Mutations in a minibinder against a plasmid stabilization system protein

The target was a plasmid stabilization system protein from Bacteroidota. Its sequence was: MKYNLDFIDEVNEDVANAYKFYESKRTGLGEEFLKHLETYFDRIQSEPFHFPEKRKPYREAFIKRFPYIIVYEIVEKSIIIYAIFNTWQDPDKNLAKNI

The site lay mostly on loops, with a helix at one edge, and was rich in aromatic and positively charged side chains. The starting design against it was a helical minibinder of 83 residues: QELSPFEQAEELKTILESGSISDEELKAAKAELLDAQERLFSEHPGSKEAIKLWKEVMAALSAADPDKDFTELLEAFQALQSQ

All structures here were predicted, and every statement about binding rests on a computed assessment of their interfaces rather than on a measurement.

In the starting model, target Trp88 was surrounded by binder Phe41, Trp54, Lys55, Met58, Phe70, Leu73 and Phe77, and formed a hydrogen bond with binder Gln37. The binder's third helix ran from target Asp90 across to target Phe21, Lys25 and Arg26, and the loop after it lay along target Lys64 and Arg65. Each variant was made from, and compared with, the best design so far, called the incumbent.

The binder was first altered by p.Lys48Arg, at a third-helix lysine that lay against target Asp90 and formed a salt bridge with it. Its predicted grip on the target was thereby greatly loosened. The variant could not be placed reliably on the target. Arginine keeps the positive charge, though in a broader, flatter group, and the contacts did not explain so large a loss.

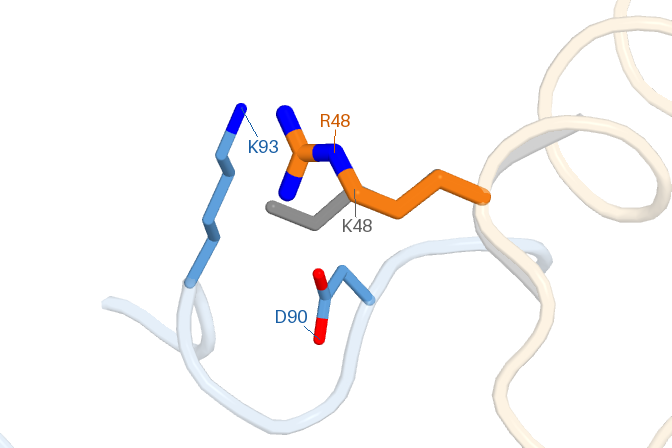
Binder p.Lys48Arg is overlaid on the incumbent's pose near target Asp90 and Lys93, with the old side chain gray, the new one orange and target residues blue. The close-ups each come from a single predicted structure, whose polar contacts are dashed; a bond that most other predictions lack is treated as absent in the text.

The mutations p.Gln37Arg and p.Pro66Ala came together. Binder Gln37, in the second helix, had hydrogen-bonded to target Trp88, and the loop residue Pro66 had made a backbone hydrogen bond to target Arg65. Introducing the pair sharply decreased predicted affinity, and no trustworthy complex emerged. An added charge near Trp88 or a more flexible loop could have been responsible, but the two effects were not separable.

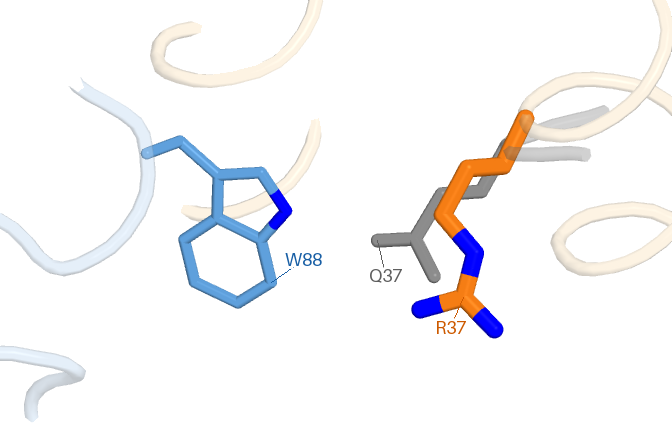
Binder p.Gln37Arg is overlaid on the incumbent's pose beside target Trp88.

Binding was evaluated for p.Asp67Arg, at a loop position that only grazed target Arg65. The mutation badly hurt predicted binding and left the binder's placement uncertain. Swapping a negative charge for a positive one near a basic target loop may have been unfavorable even without close contact.

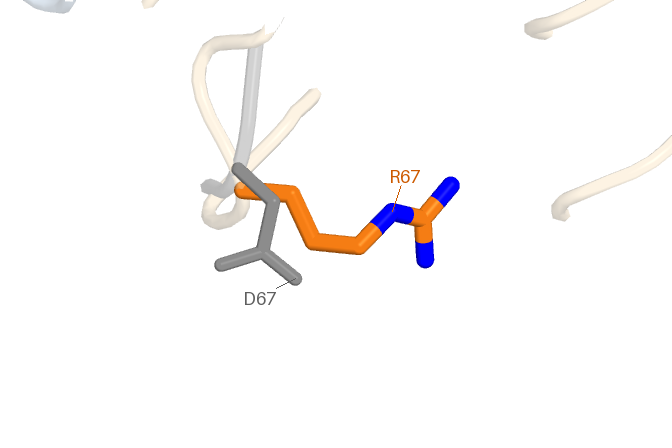
Binder p.Asp67Arg is overlaid on the incumbent's pose, with no target residue near enough to be drawn.

The binder was next altered by p.Glu56Tyr and p.Thr71Phe. Its Glu56, in the third helix, had formed a salt bridge with target Lys25, while its Thr71, in the fourth, had brushed target Phe62 and Lys64. The modelled grip became much looser, with no dependable arrangement of the two proteins. Loss of the charge pair and crowding by a new ring were both plausible causes, and neither was tested alone.

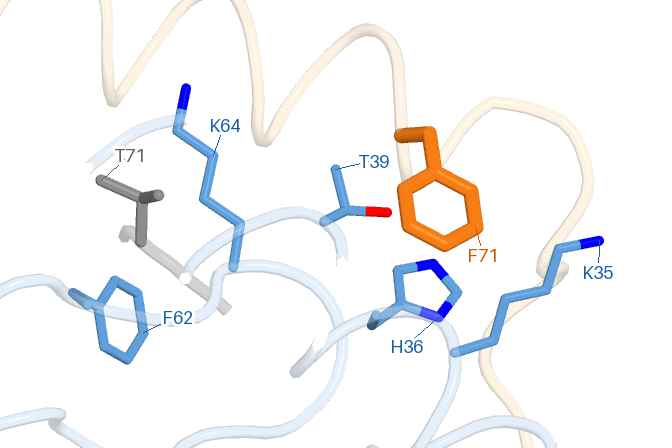
Binder p.Thr71Phe is overlaid on the incumbent's pose among target Lys35, His36, Thr39, Phe62 and Lys64.

The mutation p.Lys55Asp replaced a third-helix lysine that rested against target Asn86 and Trp88. Introducing it greatly decreased computed affinity. No reliable contacts could be read from the model, but aspartate may have been too short to reach the surface that the lysine had covered. It is also poorly suited to the middle of a helix.

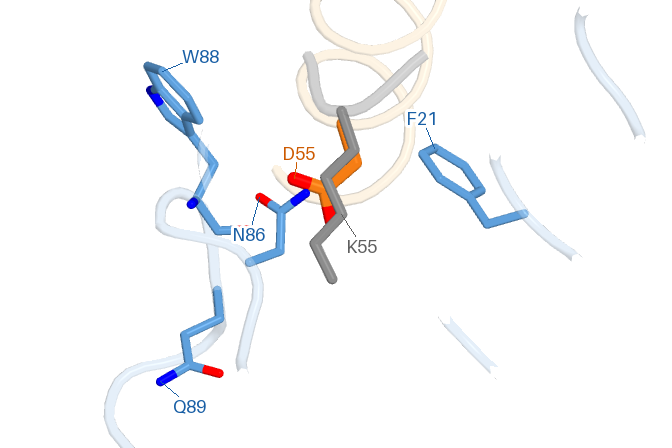
Binder p.Lys55Asp is overlaid on the incumbent's pose near target Phe21, Asn86, Trp88 and Gln89.

Binding was evaluated for p.Gln37Phe with p.Ile51Val. The glutamine had supplied the hydrogen bond to target Trp88, and the isoleucine, in the third helix, had touched target Gln89 and Asp90. Together the mutations severely hurt predicted binding, and the complex could not be modelled with confidence. A phenylalanine side chain cannot make that hydrogen bond and valine offers less packing surface, so either could have contributed.

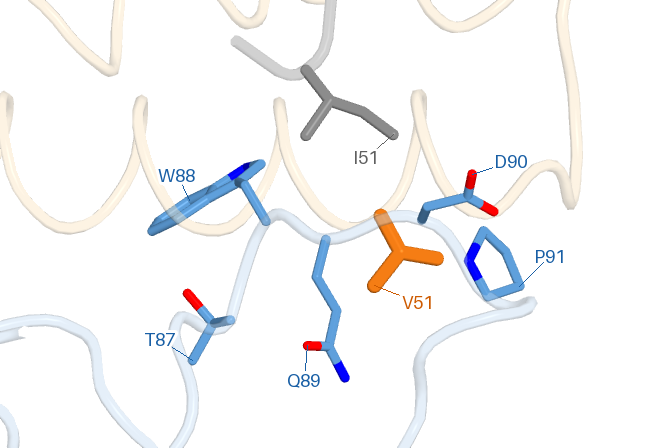
Binder p.Ile51Val is overlaid on the incumbent's pose beside target Thr87, Trp88, Gln89, Asp90 and Pro91.

The binder was altered by p.Phe70Ala, in the loop before its fourth helix. The phenylalanine had packed against target Arg65, Pro67 and Trp88, and its backbone had hydrogen-bonded to that of target Lys64. The predicted grip was greatly weakened, and no convincing binding mode remained. Alanine can still make backbone hydrogen bonds, so the likelier cause was loss of the ring that bridged two target loops.

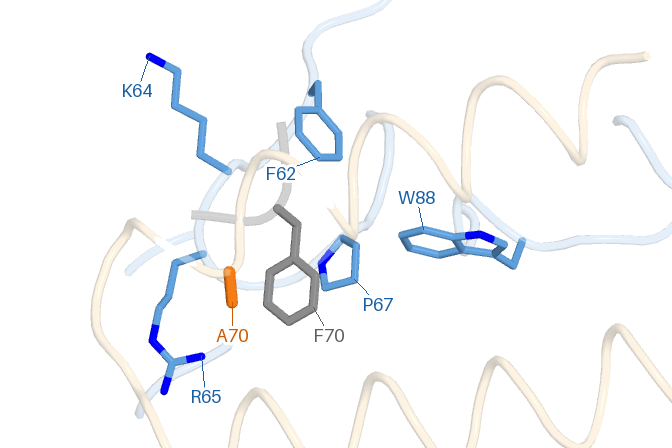
Binder p.Phe70Ala is overlaid on the incumbent's pose among target Phe62, Lys64, Arg65, Pro67 and Trp88.

The mutation p.Lys55Glu again replaced the binder lysine lying against target Asn86 and Trp88. Introducing it increased predicted affinity, and the variant became the incumbent. The glutamate packed against target Asn86 and Gln89 and hydrogen-bonded to the latter. Elsewhere, binder Ile51 gained contact with target Trp88, while binder Lys48 lost its salt bridge to target Asp90. Since aspartate had fared so poorly here, negative charge alone was not enough. Glutamate's extra methylene probably supplied the reach to Gln89, along with a better fit to the helix.

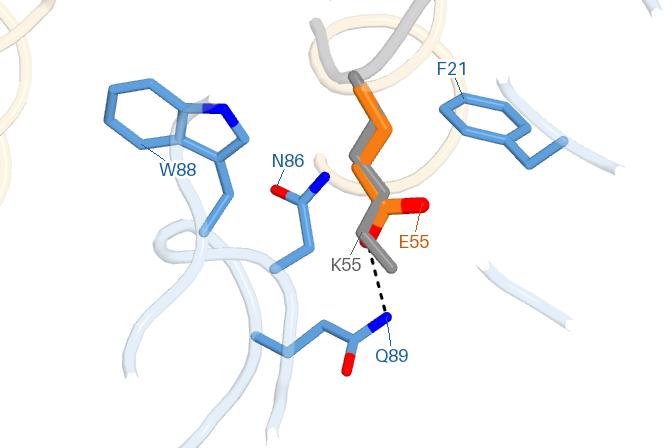
Binder p.Lys55Glu is shown with target Phe21, Asn86, Trp88 and Gln89.

Binding was evaluated for p.Lys48Asp, at a lysine that now sat near the like charge of target Lys93. The mutation hurt predicted binding badly. The aspartate made no consistent contact with the target. Binder Glu56 gained packing against target Phe21, but binder Ile51 came off target Trp88, and binder Ser62 lost both its backbone hydrogen bond to target Arg65 and its contact with Phe66. These distant changes suggested a shift of the third helix that outweighed any relief of repulsion, though why lysine suited the position better than either replacement remained unclear.

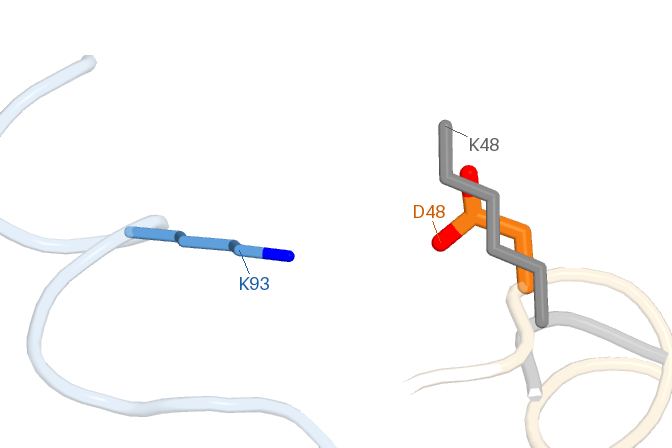
Binder p.Lys48Asp is shown with target Lys93.

The binder was altered by p.Ala59Gly, removing a third-helix methyl group that pressed against target Phe21, Tyr22 and Lys25. Its predicted grip was thereby tightened, and the mutation joined p.Lys55Glu in the incumbent. Glycine made only faint contact with those three residues, while binder Ala63 gained packing against target Lys25. Glycine usually destabilizes a helix, but here the extra room may have let the binder and target helices settle together more comfortably.

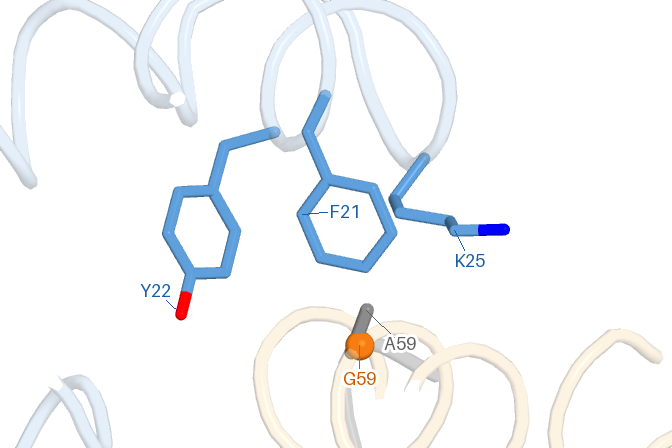
Binder p.Ala59Gly is shown with target Phe21, Tyr22 and Lys25.

The mutation p.Ile51Lys replaced an isoleucine that, in this incumbent, lay against target Gln89. Introducing it strongly decreased modelled affinity. The lysine merely skimmed target Trp88 and Asp90. Farther away, binder Ser62 lost contact with target Phe66, and binder Asp65 lost a backbone hydrogen bond to target Arg65. A flexible, charged chain probably could not seat this end of the helix as a branched hydrophobic one did.

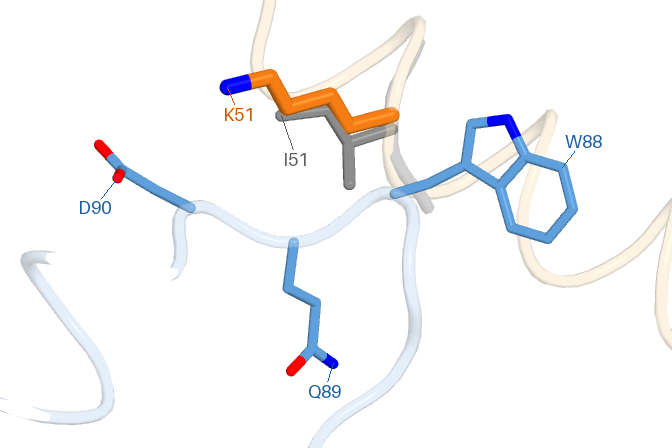
Binder p.Ile51Lys is shown with target Trp88, Gln89 and Asp90.

Binding was evaluated for p.Gly59Glu, where the glycine lightly touched target Phe21, Tyr22 and Lys25. The mutation greatly hurt computed binding, and the model gave no credible docking. Although target Lys25 offered a possible charge partner, there was probably too little room for glutamate against the aromatic rings.

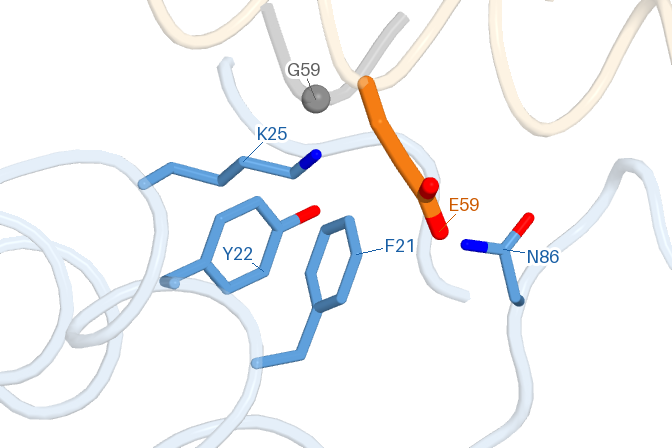
Binder p.Gly59Glu is shown with target Phe21, Tyr22, Lys25 and Asn86.

The binder was altered by p.Gly59Tyr, at the same glycine facing the target helix. Its predicted grip was thereby much loosened. The tyrosine packed against target Phe21, Tyr68 and Asn86 and hydrogen-bonded to Tyr68. Binder Ser62 traded its contact with target Phe66 for one with Pro67 and a hydrogen bond to Tyr22. However, binder Phe41 left target Trp88, binder Glu56 lost its salt bridge to target Lys25, and binder Lys48 approached the like-charged target Lys93. The ring apparently made its own contacts by displacing established ones, consistent with a position that favored the smallest residue.

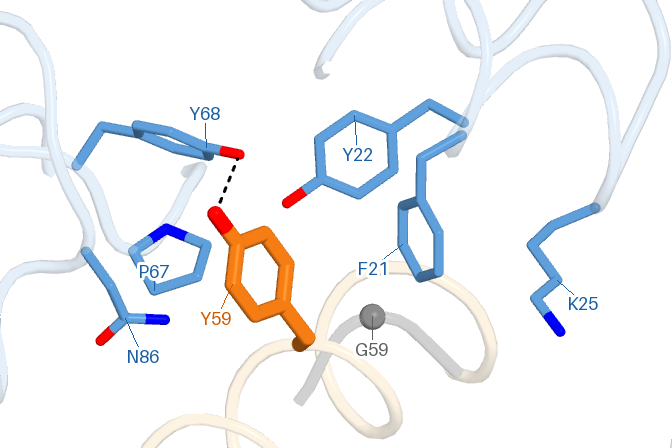
Binder p.Gly59Tyr is shown with target Phe21, Tyr22, Lys25, Pro67, Tyr68 and Asn86.

The mutation p.Pro66Thr changed the loop proline whose backbone hydrogen-bonded to target Arg65. Introducing it steeply decreased predicted affinity and left the binder without a well-defined position. Threonine has the same backbone carbonyl, so proline's contribution was probably to hold the loop in shape. That reading also fitted the earlier variant containing p.Pro66Ala.

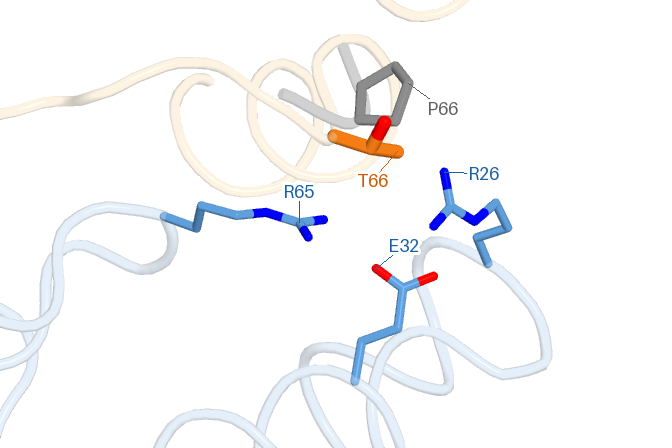
Binder p.Pro66Thr is shown with target Arg26, Glu32 and Arg65.

Binding was evaluated for p.Lys68Ala with p.Leu74Tyr. The loop lysine had made marginal contact with target Lys64 and Arg65, and the leucine, in the fourth helix, had packed against target Phe62 and Thr87. The pair helped predicted binding, and both were carried into the incumbent. The tyrosine kept the leucine's contacts, added target Ile69 and hydrogen-bonded to target Lys54. The alanine stayed at the margin, and binder Asp69 lost contact with target Lys64. The longer, hydroxyl-tipped ring may have filled its patch better, and removing a positive charge near two basic residues may also have helped. Neither mutation was tried alone.

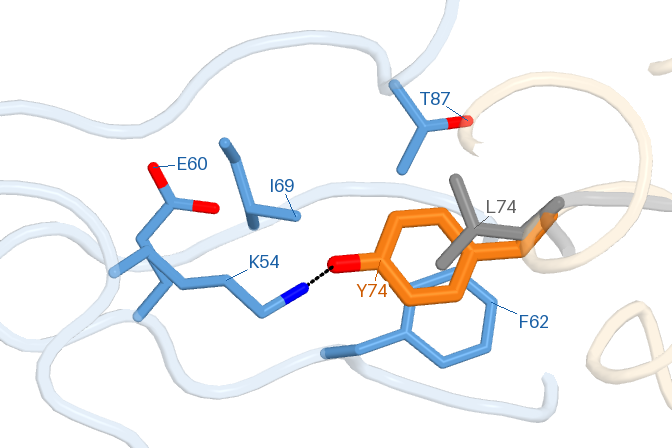
Binder p.Leu74Tyr is shown with target Lys54, Glu60, Phe62, Ile69 and Thr87.

The binder was altered by p.Phe77Ala, removing a fourth-helix ring that lay against target Trp88. Its predicted grip stayed about as it was, and the incumbent was retained. The alanine still touched Trp88, and new packing appeared between binder Gln37 and target Trp88, binder Met58 and target Pro67, and binder Ala68 and target Arg65. These adjustments may have made up for the missing ring.

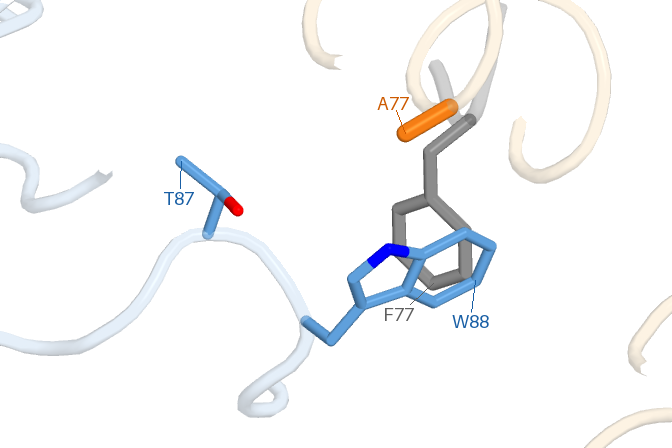
Binder p.Phe77Ala is shown with target Thr87 and Trp88.

The best design overall carried p.Lys55Glu, p.Ala59Gly, p.Lys68Ala and p.Leu74Tyr. It was predicted to bind far better than the starting design, with a confidently modelled interface. Its sequence was: QELSPFEQAEELKTILESGSISDEELKAAKAELLDAQERLFSEHPGSKEAIKLWEEVMGALSAADPDADFTELYEAFQALQSQ

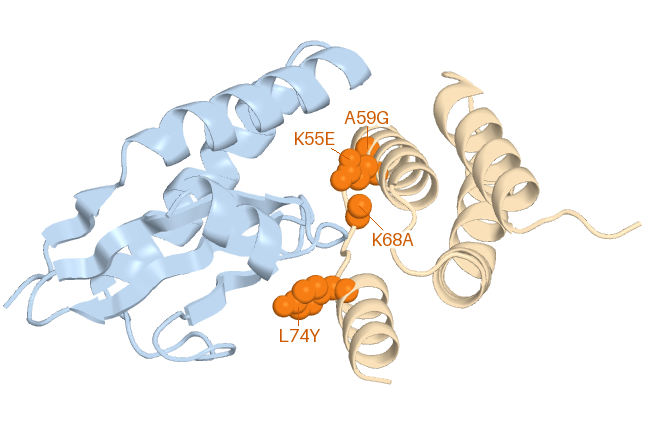
The final complex is shown with the target pale blue, the binder pale orange and the side chains that differ from the start as orange spheres.

Taken together, the predictions favored a binder that enclosed target Trp88 with the hydrophobic side chains of Phe41, Trp54 and Met58 and a hydrogen bond from Gln37, although none of these four was mutated alone. Binder position 77 accepted either phenylalanine or alanine. Along the binder's third helix, they favored lysine at 48, hydrophobic isoleucine at 51, a glutamate at 55 long enough to reach target Gln89, a glutamate at 56 paired with target Lys25, and glycine at 59 against the target helix. Backbone hydrogen bonds tied binder Ala63 to target Arg26, and binder Ser62, Asp65, Pro66 and Phe70 to the target's Lys64 and Arg65, with the rigid proline and the aromatic ring both preferred. A binder tyrosine at 74 reaching target Lys54 was favored in combination with alanine at 68.

The predictions disfavored larger side chains at binder position 59, the short aspartate at 55, arginine or aspartate at 48, new positive charges at 51 or 67, and loss of the loop's proline or phenylalanine.